# Side-chain recognition between a nanobody and a response regulatory domain

The target was a response regulatory domain-containing protein from Bradyrhizobium.

Target sequence: MADGLSVFLVEDEALIRMMIADMVEELGHHVVAEADNVRDASAFAMTAQYDLAILDINLMGVYVDPVADLIERRGKPFLFATGYGPELLPSLLRRRPILRKPIAMDQLKAMIDSMFPERSAKVPS

Starting nanobody, numbered sequentially rather than by an antibody scheme: QLQLVESGGGLVQAGGSMRLSCAASRNISNYIFGWHRQAPGKQRELVAKISPKKSEYADSVKGRFTISRDNTKNTVYLQMNSLKVEDTAVYYCAAAHVDTQITYWGQGTQVTVSS

Predicted starting complex, target first:
């Protein structure tokens, strides 16, 4: 029951952020920090306690590369959410876990399961 | 396409109450809704939002405002009680489709709170 991940969520559209947070909770995880701009996202990336970060790739026209760099320095997993096609992404981002918007629940679940295989390998008894 | 029309704004004395309505052009079951406001010279701010699971409020309105939805009337409401002059703003309804994640905005309704 308490096996849910703690999730840090970065998304600038308030209603989309609520929608993604609801999906995270429905999957049995918990959103523990939210940010809607790069400044707050950088602060939470360095200081918050989380297992996974979900980053909108573009916050009001600014890429979140600096936030992703901070998360990587802490050794924490993250994934990007994007409306862009693969041909529009910088080549560095193409090797990262990416979900295309609109984010479907089953795609989010599959991505999280692939990133945390020990949790997803549980067989109901 | 979703169209949103706000109504119920107007002039009200401080301490009074007012209810805003946001009528949607189609079934709203697959949408998350929010009310935003923008006072003159200020940035637009979220006031309240509602999903099928929960409602959330800006700190400045907690305990005074209530967001609700009526899926049978395709309408979302903002009940505003104990109004203050600081609540004076244009109020906007917004909706986001849960599947497409496209966001739609109304044209806004003026709320003016006089002392």
């Amino acid at each position: 029951m308490a096996d849910g991940l703690s999730v840090f969520l970065v998304e600038d559209e308030a209603l989309i952020r609520m929608m993604i947070a609801d999906m995270v909770e429905e999957l049995g995880h918990h959103v523990v920090a939210e940010a809607d701009n790069v400044r707050d996202a950088s602060a939470f990336a360095m200081t918050a306690q989380y297992d996974l970060a979900i980053l909108d790739i573009n916050l009001m026209g600014v890429y979140v590369d600096p936030v992703a760099d901070l998360i990587e320095r802490r050794g924490k997993p993250f994934l990007f959410a994007t409306g862009y096609g693969p041909e529009l992404l910088p080549s560095l981002l193409r090797r990262r876990p990416i979900l295309r918007k609109p984010i479907a629940m089953d795609q989010l679940k599959a991505m999280i399961d692939s990133m945390f295989p020990e949790r997803s390998a549980k067989v109901p008894s | 396409q979703l169209q949103l029309v706000e109504s119920g704004g107007g002039l009200v004395q401080a301490g009074g109450s007012m209810r805003l309505s946001c009528a949607a052009s189609r079934n709203i079951s697959n949408y998350i809704f929010g009310w935003h406001r923008q006072a003159p010279g200020k940035q637009r701010e979220l006031v309240a939002k509602i999903s099928p699971k929960k409602s959330e409020y800006a700190d400045s309105v907690k305990g005074r405002f209530t967001i609700s939805r009526d899926n049978t009337k395709n309408t979302v409401y903002l009940q505003m009680n104990s109004l203050k002059v600081e609540d004076t703003a244009v109020y906007y309804c917004a909706a986001a489709h849960v599947d497409t994640q496209i966001t739609y905005w109304g044209q806004g309704t003026q709320v003016t709170v006089s002392s």

All structures and binding changes described here were computed, not measured.

## CDR2 and CDR3 contacts

The first mutant carried K54R in CDR2, where the binder's Lys54 lay against target Met18 and formed a salt bridge with target Asp22. The substitution improved predicted binding and was carried forward. Arg54 kept both contacts, so its broad guanidinium group may simply have engaged the same partners better.

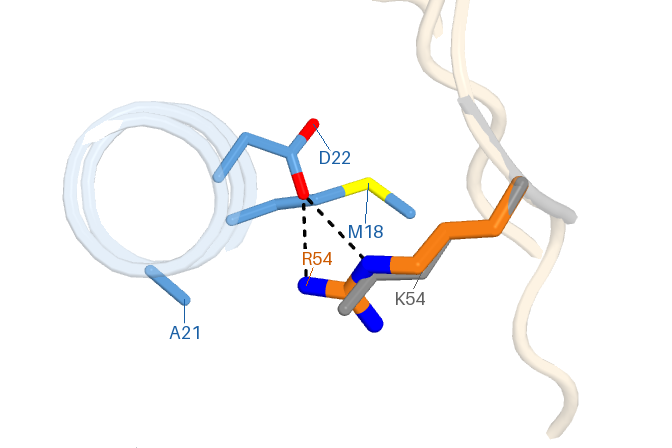
K54R, with the old side chain in gray, the new one in orange, and target Met18, Ala21 and Asp22 in blue. In every panel, a dashed line is a polar contact in that particular model; the description keeps to bonds found in a majority of the models.

Q101L replaced a CDR3 glutamine that touched target Ile16, Met19 and Pro102 and hydrogen-bonded to the backbone of target Ile103. With this substitution, the binder was predicted to hold the target far more loosely than the best design so far. No reliable bound structure emerged. Leucine could not supply the hydrogen bond, and its branched shape may have fitted poorly.

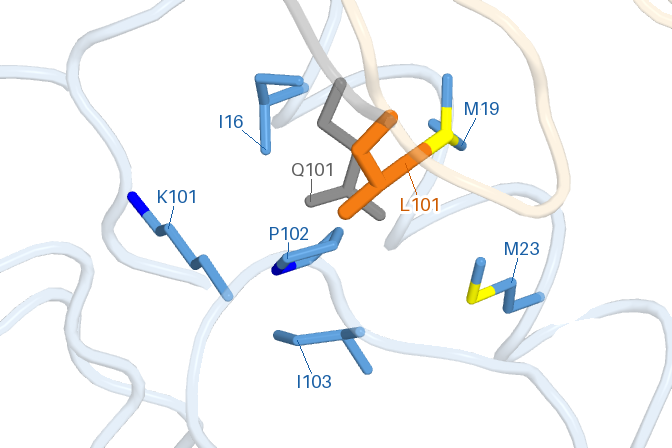
Q101L beside target Ile16, Met19, Met23, Lys101, Pro102 and Ile103.

## Around target Leu15

F33M changed a CDR1 phenylalanine that only grazed target Leu15. The mutant was expected to bind about as avidly as the best design so far, and was not kept. Met33 was equally peripheral, suggesting that the interface did not need the ring.

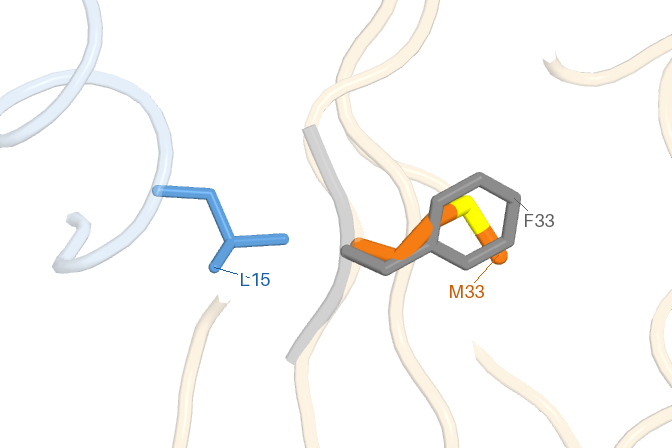
F33M beside target Leu15.

G34W put the largest side chain at the neighboring Gly34, which scarcely reached target Leu15. The variant was predicted to bind far less tightly than the best design so far. It could not be placed on the target with confidence, perhaps because there was no room for an indole.

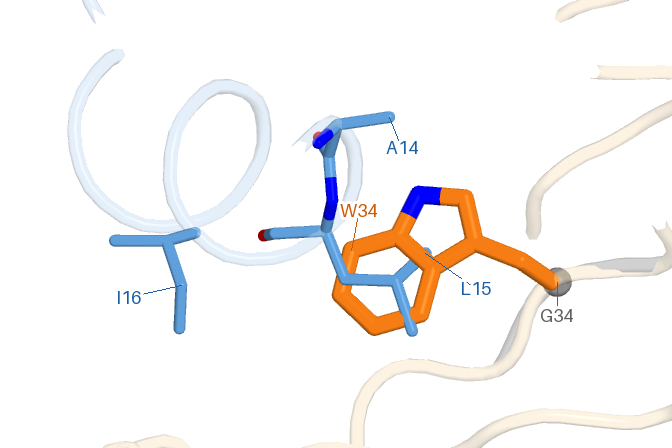
G34W laid onto the earlier design's pose, with target Ala14, Leu15 and Ile16.

F33L/P52N altered both Phe33, at the fringe of target Leu15, and CDR2's Pro52, which had no lasting target contact. Once the pair was introduced, the nanobody became a tighter binder in the prediction, and both substitutions were kept. Leu33 still only brushed Leu15, Asn52 found no regular partner, and the binder's Gln101 lost its contact with target Ile16. These contacts did not explain the gain, and neither substitution could be credited alone.

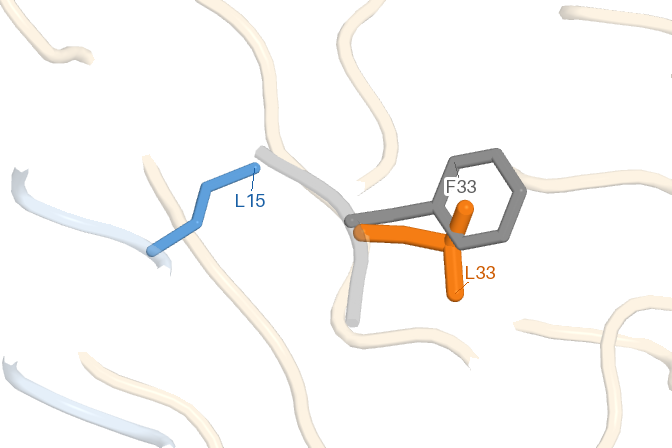
F33L beside target Leu15.

## CDR2 along the target helix

K53G removed the binder side chain that formed a salt bridge with target Glu26. Predicted binding went down sharply relative to the best design so far. Gly53 made no persistent contact, the binder's Ser51 lost its hydrogen bond to target Asp22, and its Glu56 no longer lay near target Glu34. The missing charge pair and a more flexible loop may both have contributed.

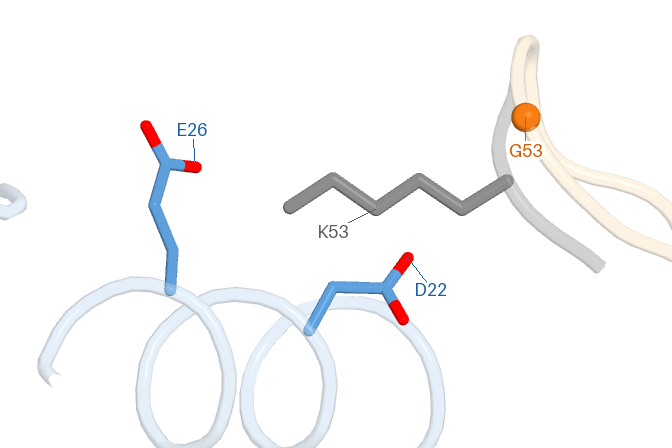
K53G beside target Asp22 and Glu26.

I50T put a smaller, polar residue at the binder's Ile50, which made only glancing contact with target Met18. This tended to leave computed binding alone, and isoleucine was retained. Thr50 was just as marginal, consistent with a minor role in recognition.

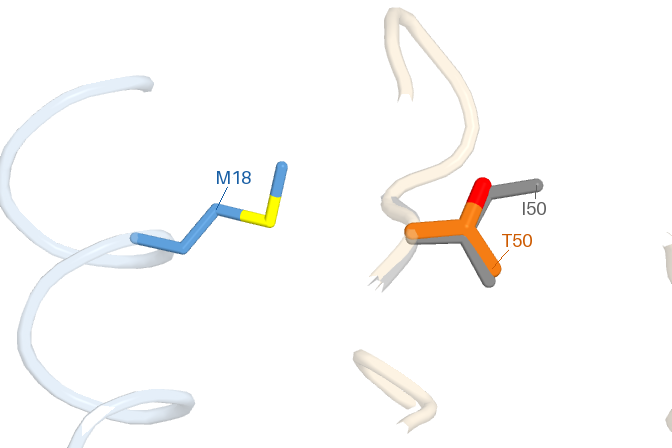
I50T beside target Met18.

G34E/I50W enlarged two binder residues, Gly34 and Ile50, that skimmed target Leu15 and Met18, respectively. On this binder, the pair gave far looser predicted binding than the best design so far. No dependable complex was obtained. The two effects could not be separated, although the result agreed with G34W in suggesting little space at position 34.

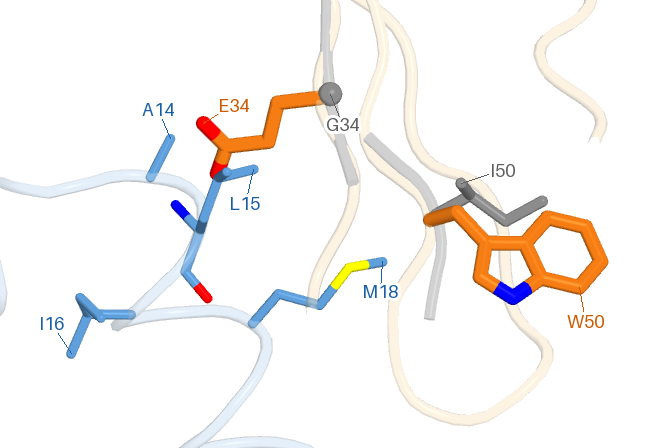
G34E/I50W laid onto the earlier design's pose, with target Ala14, Leu15, Ile16 and Met18.

K49F replaced a binder lysine that rested against target Ala14, Leu15 and Met18, hydrogen-bonded to the Ala14 backbone, and sat near the like charge of target Arg17. The mutant was expected to bind far less avidly than the best design so far. Its position on the target was uncertain. Any relief of repulsion was probably outweighed by losing the hydrogen bond or by having to fit a rigid ring.

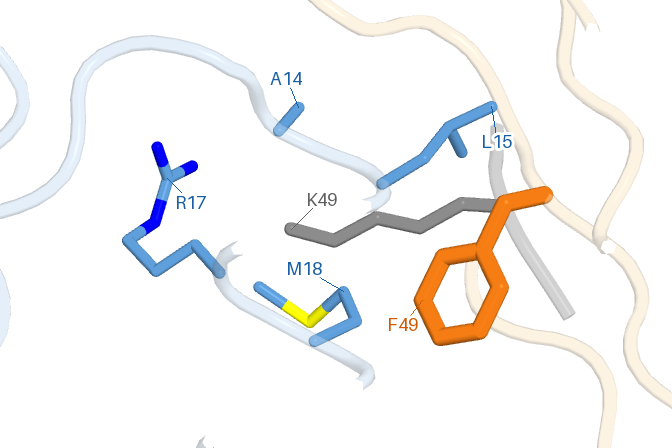
K49F beside target Ala14, Leu15, Arg17 and Met18.

## The hydrophobic face of the helix

A96L extended a CDR3 alanine whose only partner was target Leu15. The variant was predicted to bind more tightly than the best design so far, and was carried forward. Leu96 reached target Ile16 and Met19 as well as Leu15. Meanwhile, the binder's Val98 lost contact with Met19, and its Thr103 lost a hydrogen bond to target Glu13. Fuller coverage of the nonpolar patch apparently outweighed both losses.

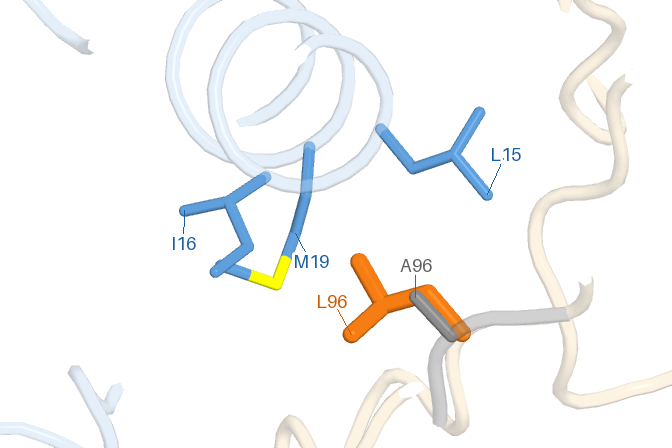
A96L beside target Leu15, Ile16 and Met19.

A94Y enlarged another CDR3 alanine, one that hardly met target Leu15. Once tyrosine was introduced, the modelled nanobody became a much weaker binder than the best design so far. Tyr94 did press against Leu15, so the contacts alone did not explain the loss. Its ring may have crowded the surrounding binder residues.

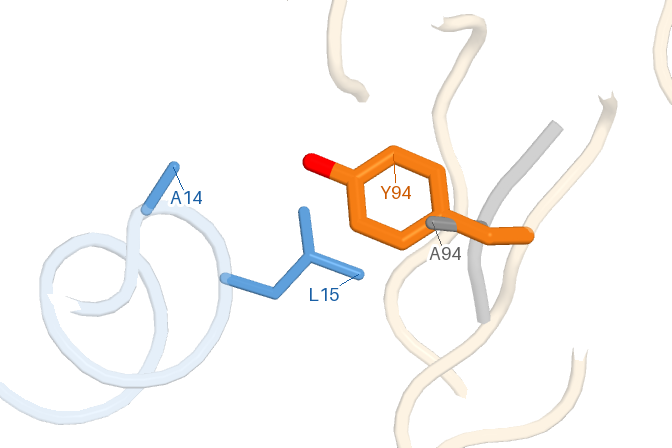
A94Y beside target Ala14 and Leu15.

I32W replaced a CDR1 isoleucine nestled against target Leu15, Met18 and Met19. Predicted binding fell far below that of the best design so far. Trp32 kept both methionines but exchanged Leu15 for target Asp22. The binder's Thr103 regained its hydrogen bond to target Glu13, while its Lys49 lost both packing and hydrogen bonding with target Ala14 and no longer lay near target Arg17. The bulky ring probably shifted the binder against the helix.

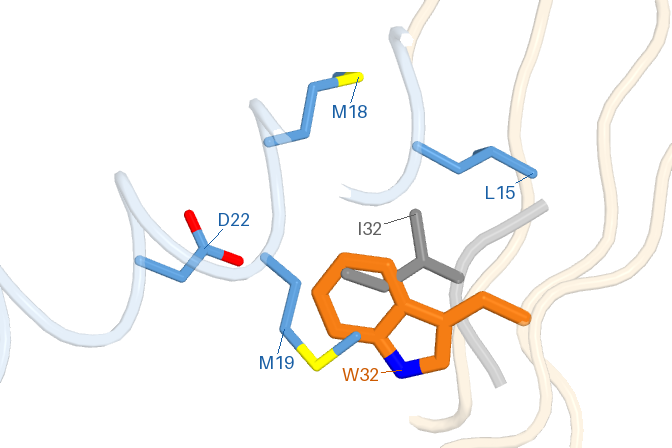
I32W beside target Leu15, Met18, Met19 and Asp22.

## The margins of the interface

Q101M changed the binder's Gln101, which now touched target Met19, Pro102 and Ile103 and hydrogen-bonded to the Ile103 backbone. The substitution left predicted binding about level with the best design so far, and was not adopted. Met101 lacked the hydrogen bond but added target Ile16 and Lys101 to those neighbors, and the binder's Val98 regained target Met19. Wider packing by a flexible, unbranched chain may have compensated in a way that leucine could not.

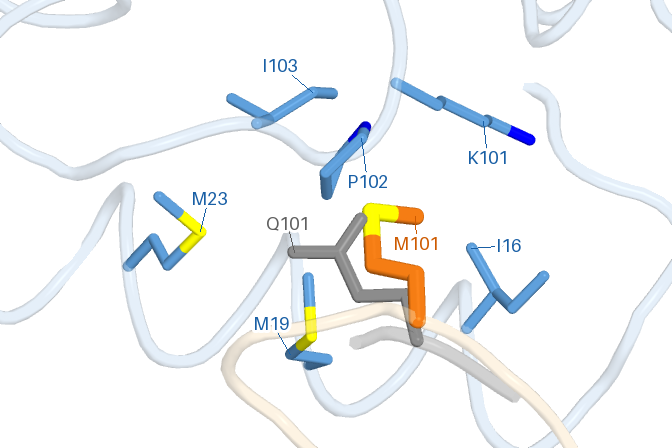
Q101M beside target Ile16, Met19, Met23, Lys101, Pro102 and Ile103.

R54S shortened the CDR2 arginine that lay on target Met18 and paired with target Asp22. The resulting binder was predicted to hold the target more loosely than the best design so far. Ser54 had no salt bridge and scarcely reached Met18. Together with K54R, this suggested a preference for a long, positive side chain.

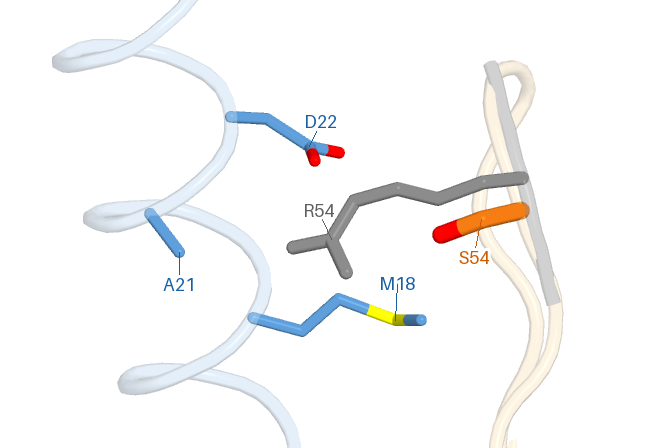
R54S beside target Met18, Ala21 and Asp22.

A95K introduced a long, charged side chain at CDR3's Ala95, which only brushed target Leu15. The mutant was expected to bind much less avidly than the best design so far. No convincing bound arrangement was found, leaving the cause unclear, though lysine may have disturbed the base of the loop.

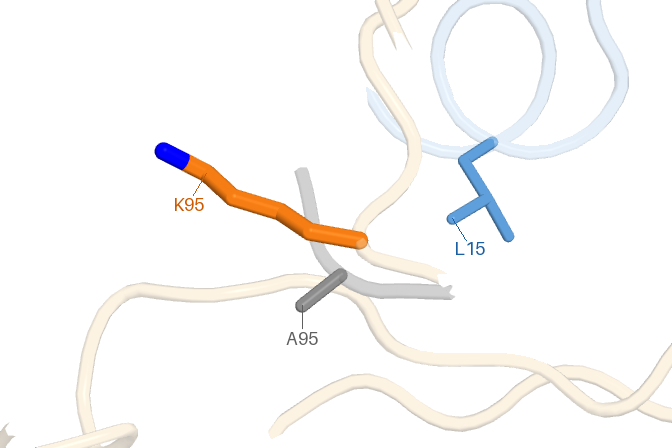
A95K laid onto the earlier design's pose, with target Leu15.

E56H replaced a CDR2 glutamate that leaned on target Met18 near the like charge of target Glu34. The variant was predicted to bind less tightly than the best design so far. His56 removed that repulsion but only grazed Met18, suggesting that the packing mattered more.

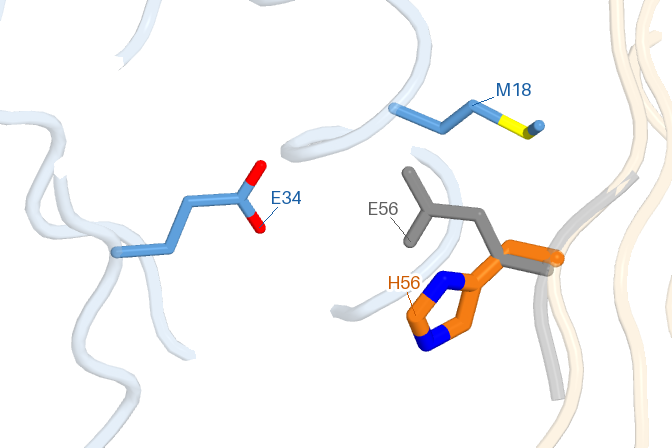
E56H beside target Met18 and Glu34.

## The interface as a whole

The best design overall carried F33L/P52N/K54R/A96L and was predicted to bind far better than the starting nanobody, with a confidently modelled interface.

Final sequence: QLQLVESGGGLVQAGGSMRLSCAASRNISNYILGWHRQAPGKQRELVAKISNKRSEYADSVKGRFTISRDNTKNTVYLQMNSLKVEDTAVYYCAALHVDTQITYWGQGTQVTVSS

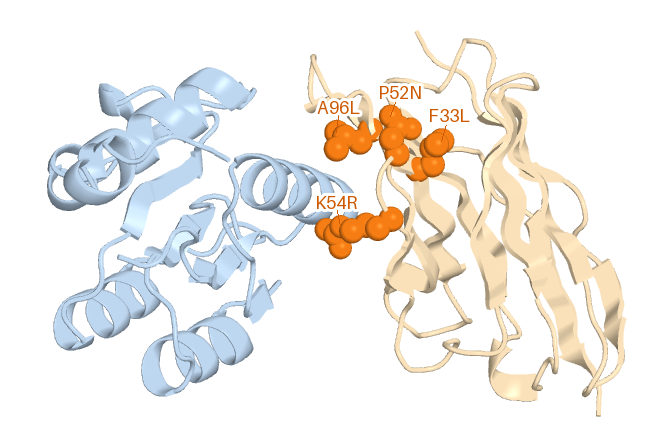
The whole final complex, with the target in pale blue, the binder in pale orange, and side chains that differ from the start as orange spheres.

The predictions favored a binder that covered target Leu15, Ile16, Met18 and Met19 with medium-sized aliphatic side chains, here Ile32 and Leu96. They also favored long, positive side chains facing the helix's acidic residues, with Arg54 opposite target Asp22 and Lys53 opposite target Glu26. The binder's Lys49 and Ser51 supplied hydrogen bonds, and its Glu56 added packing. At binder position 101, either a hydrogen-bonding glutamine or a flexible methionine served, and positions 33 and 50 tolerated modest changes.

The predictions argued against large aromatics at binder positions 32, 34, 49 and 94, lysine at 95, leucine at 101, and short side chains at 53 and 54. They also disfavored removing a nearby like charge, at 49 or 56, at the expense of that residue's other contacts.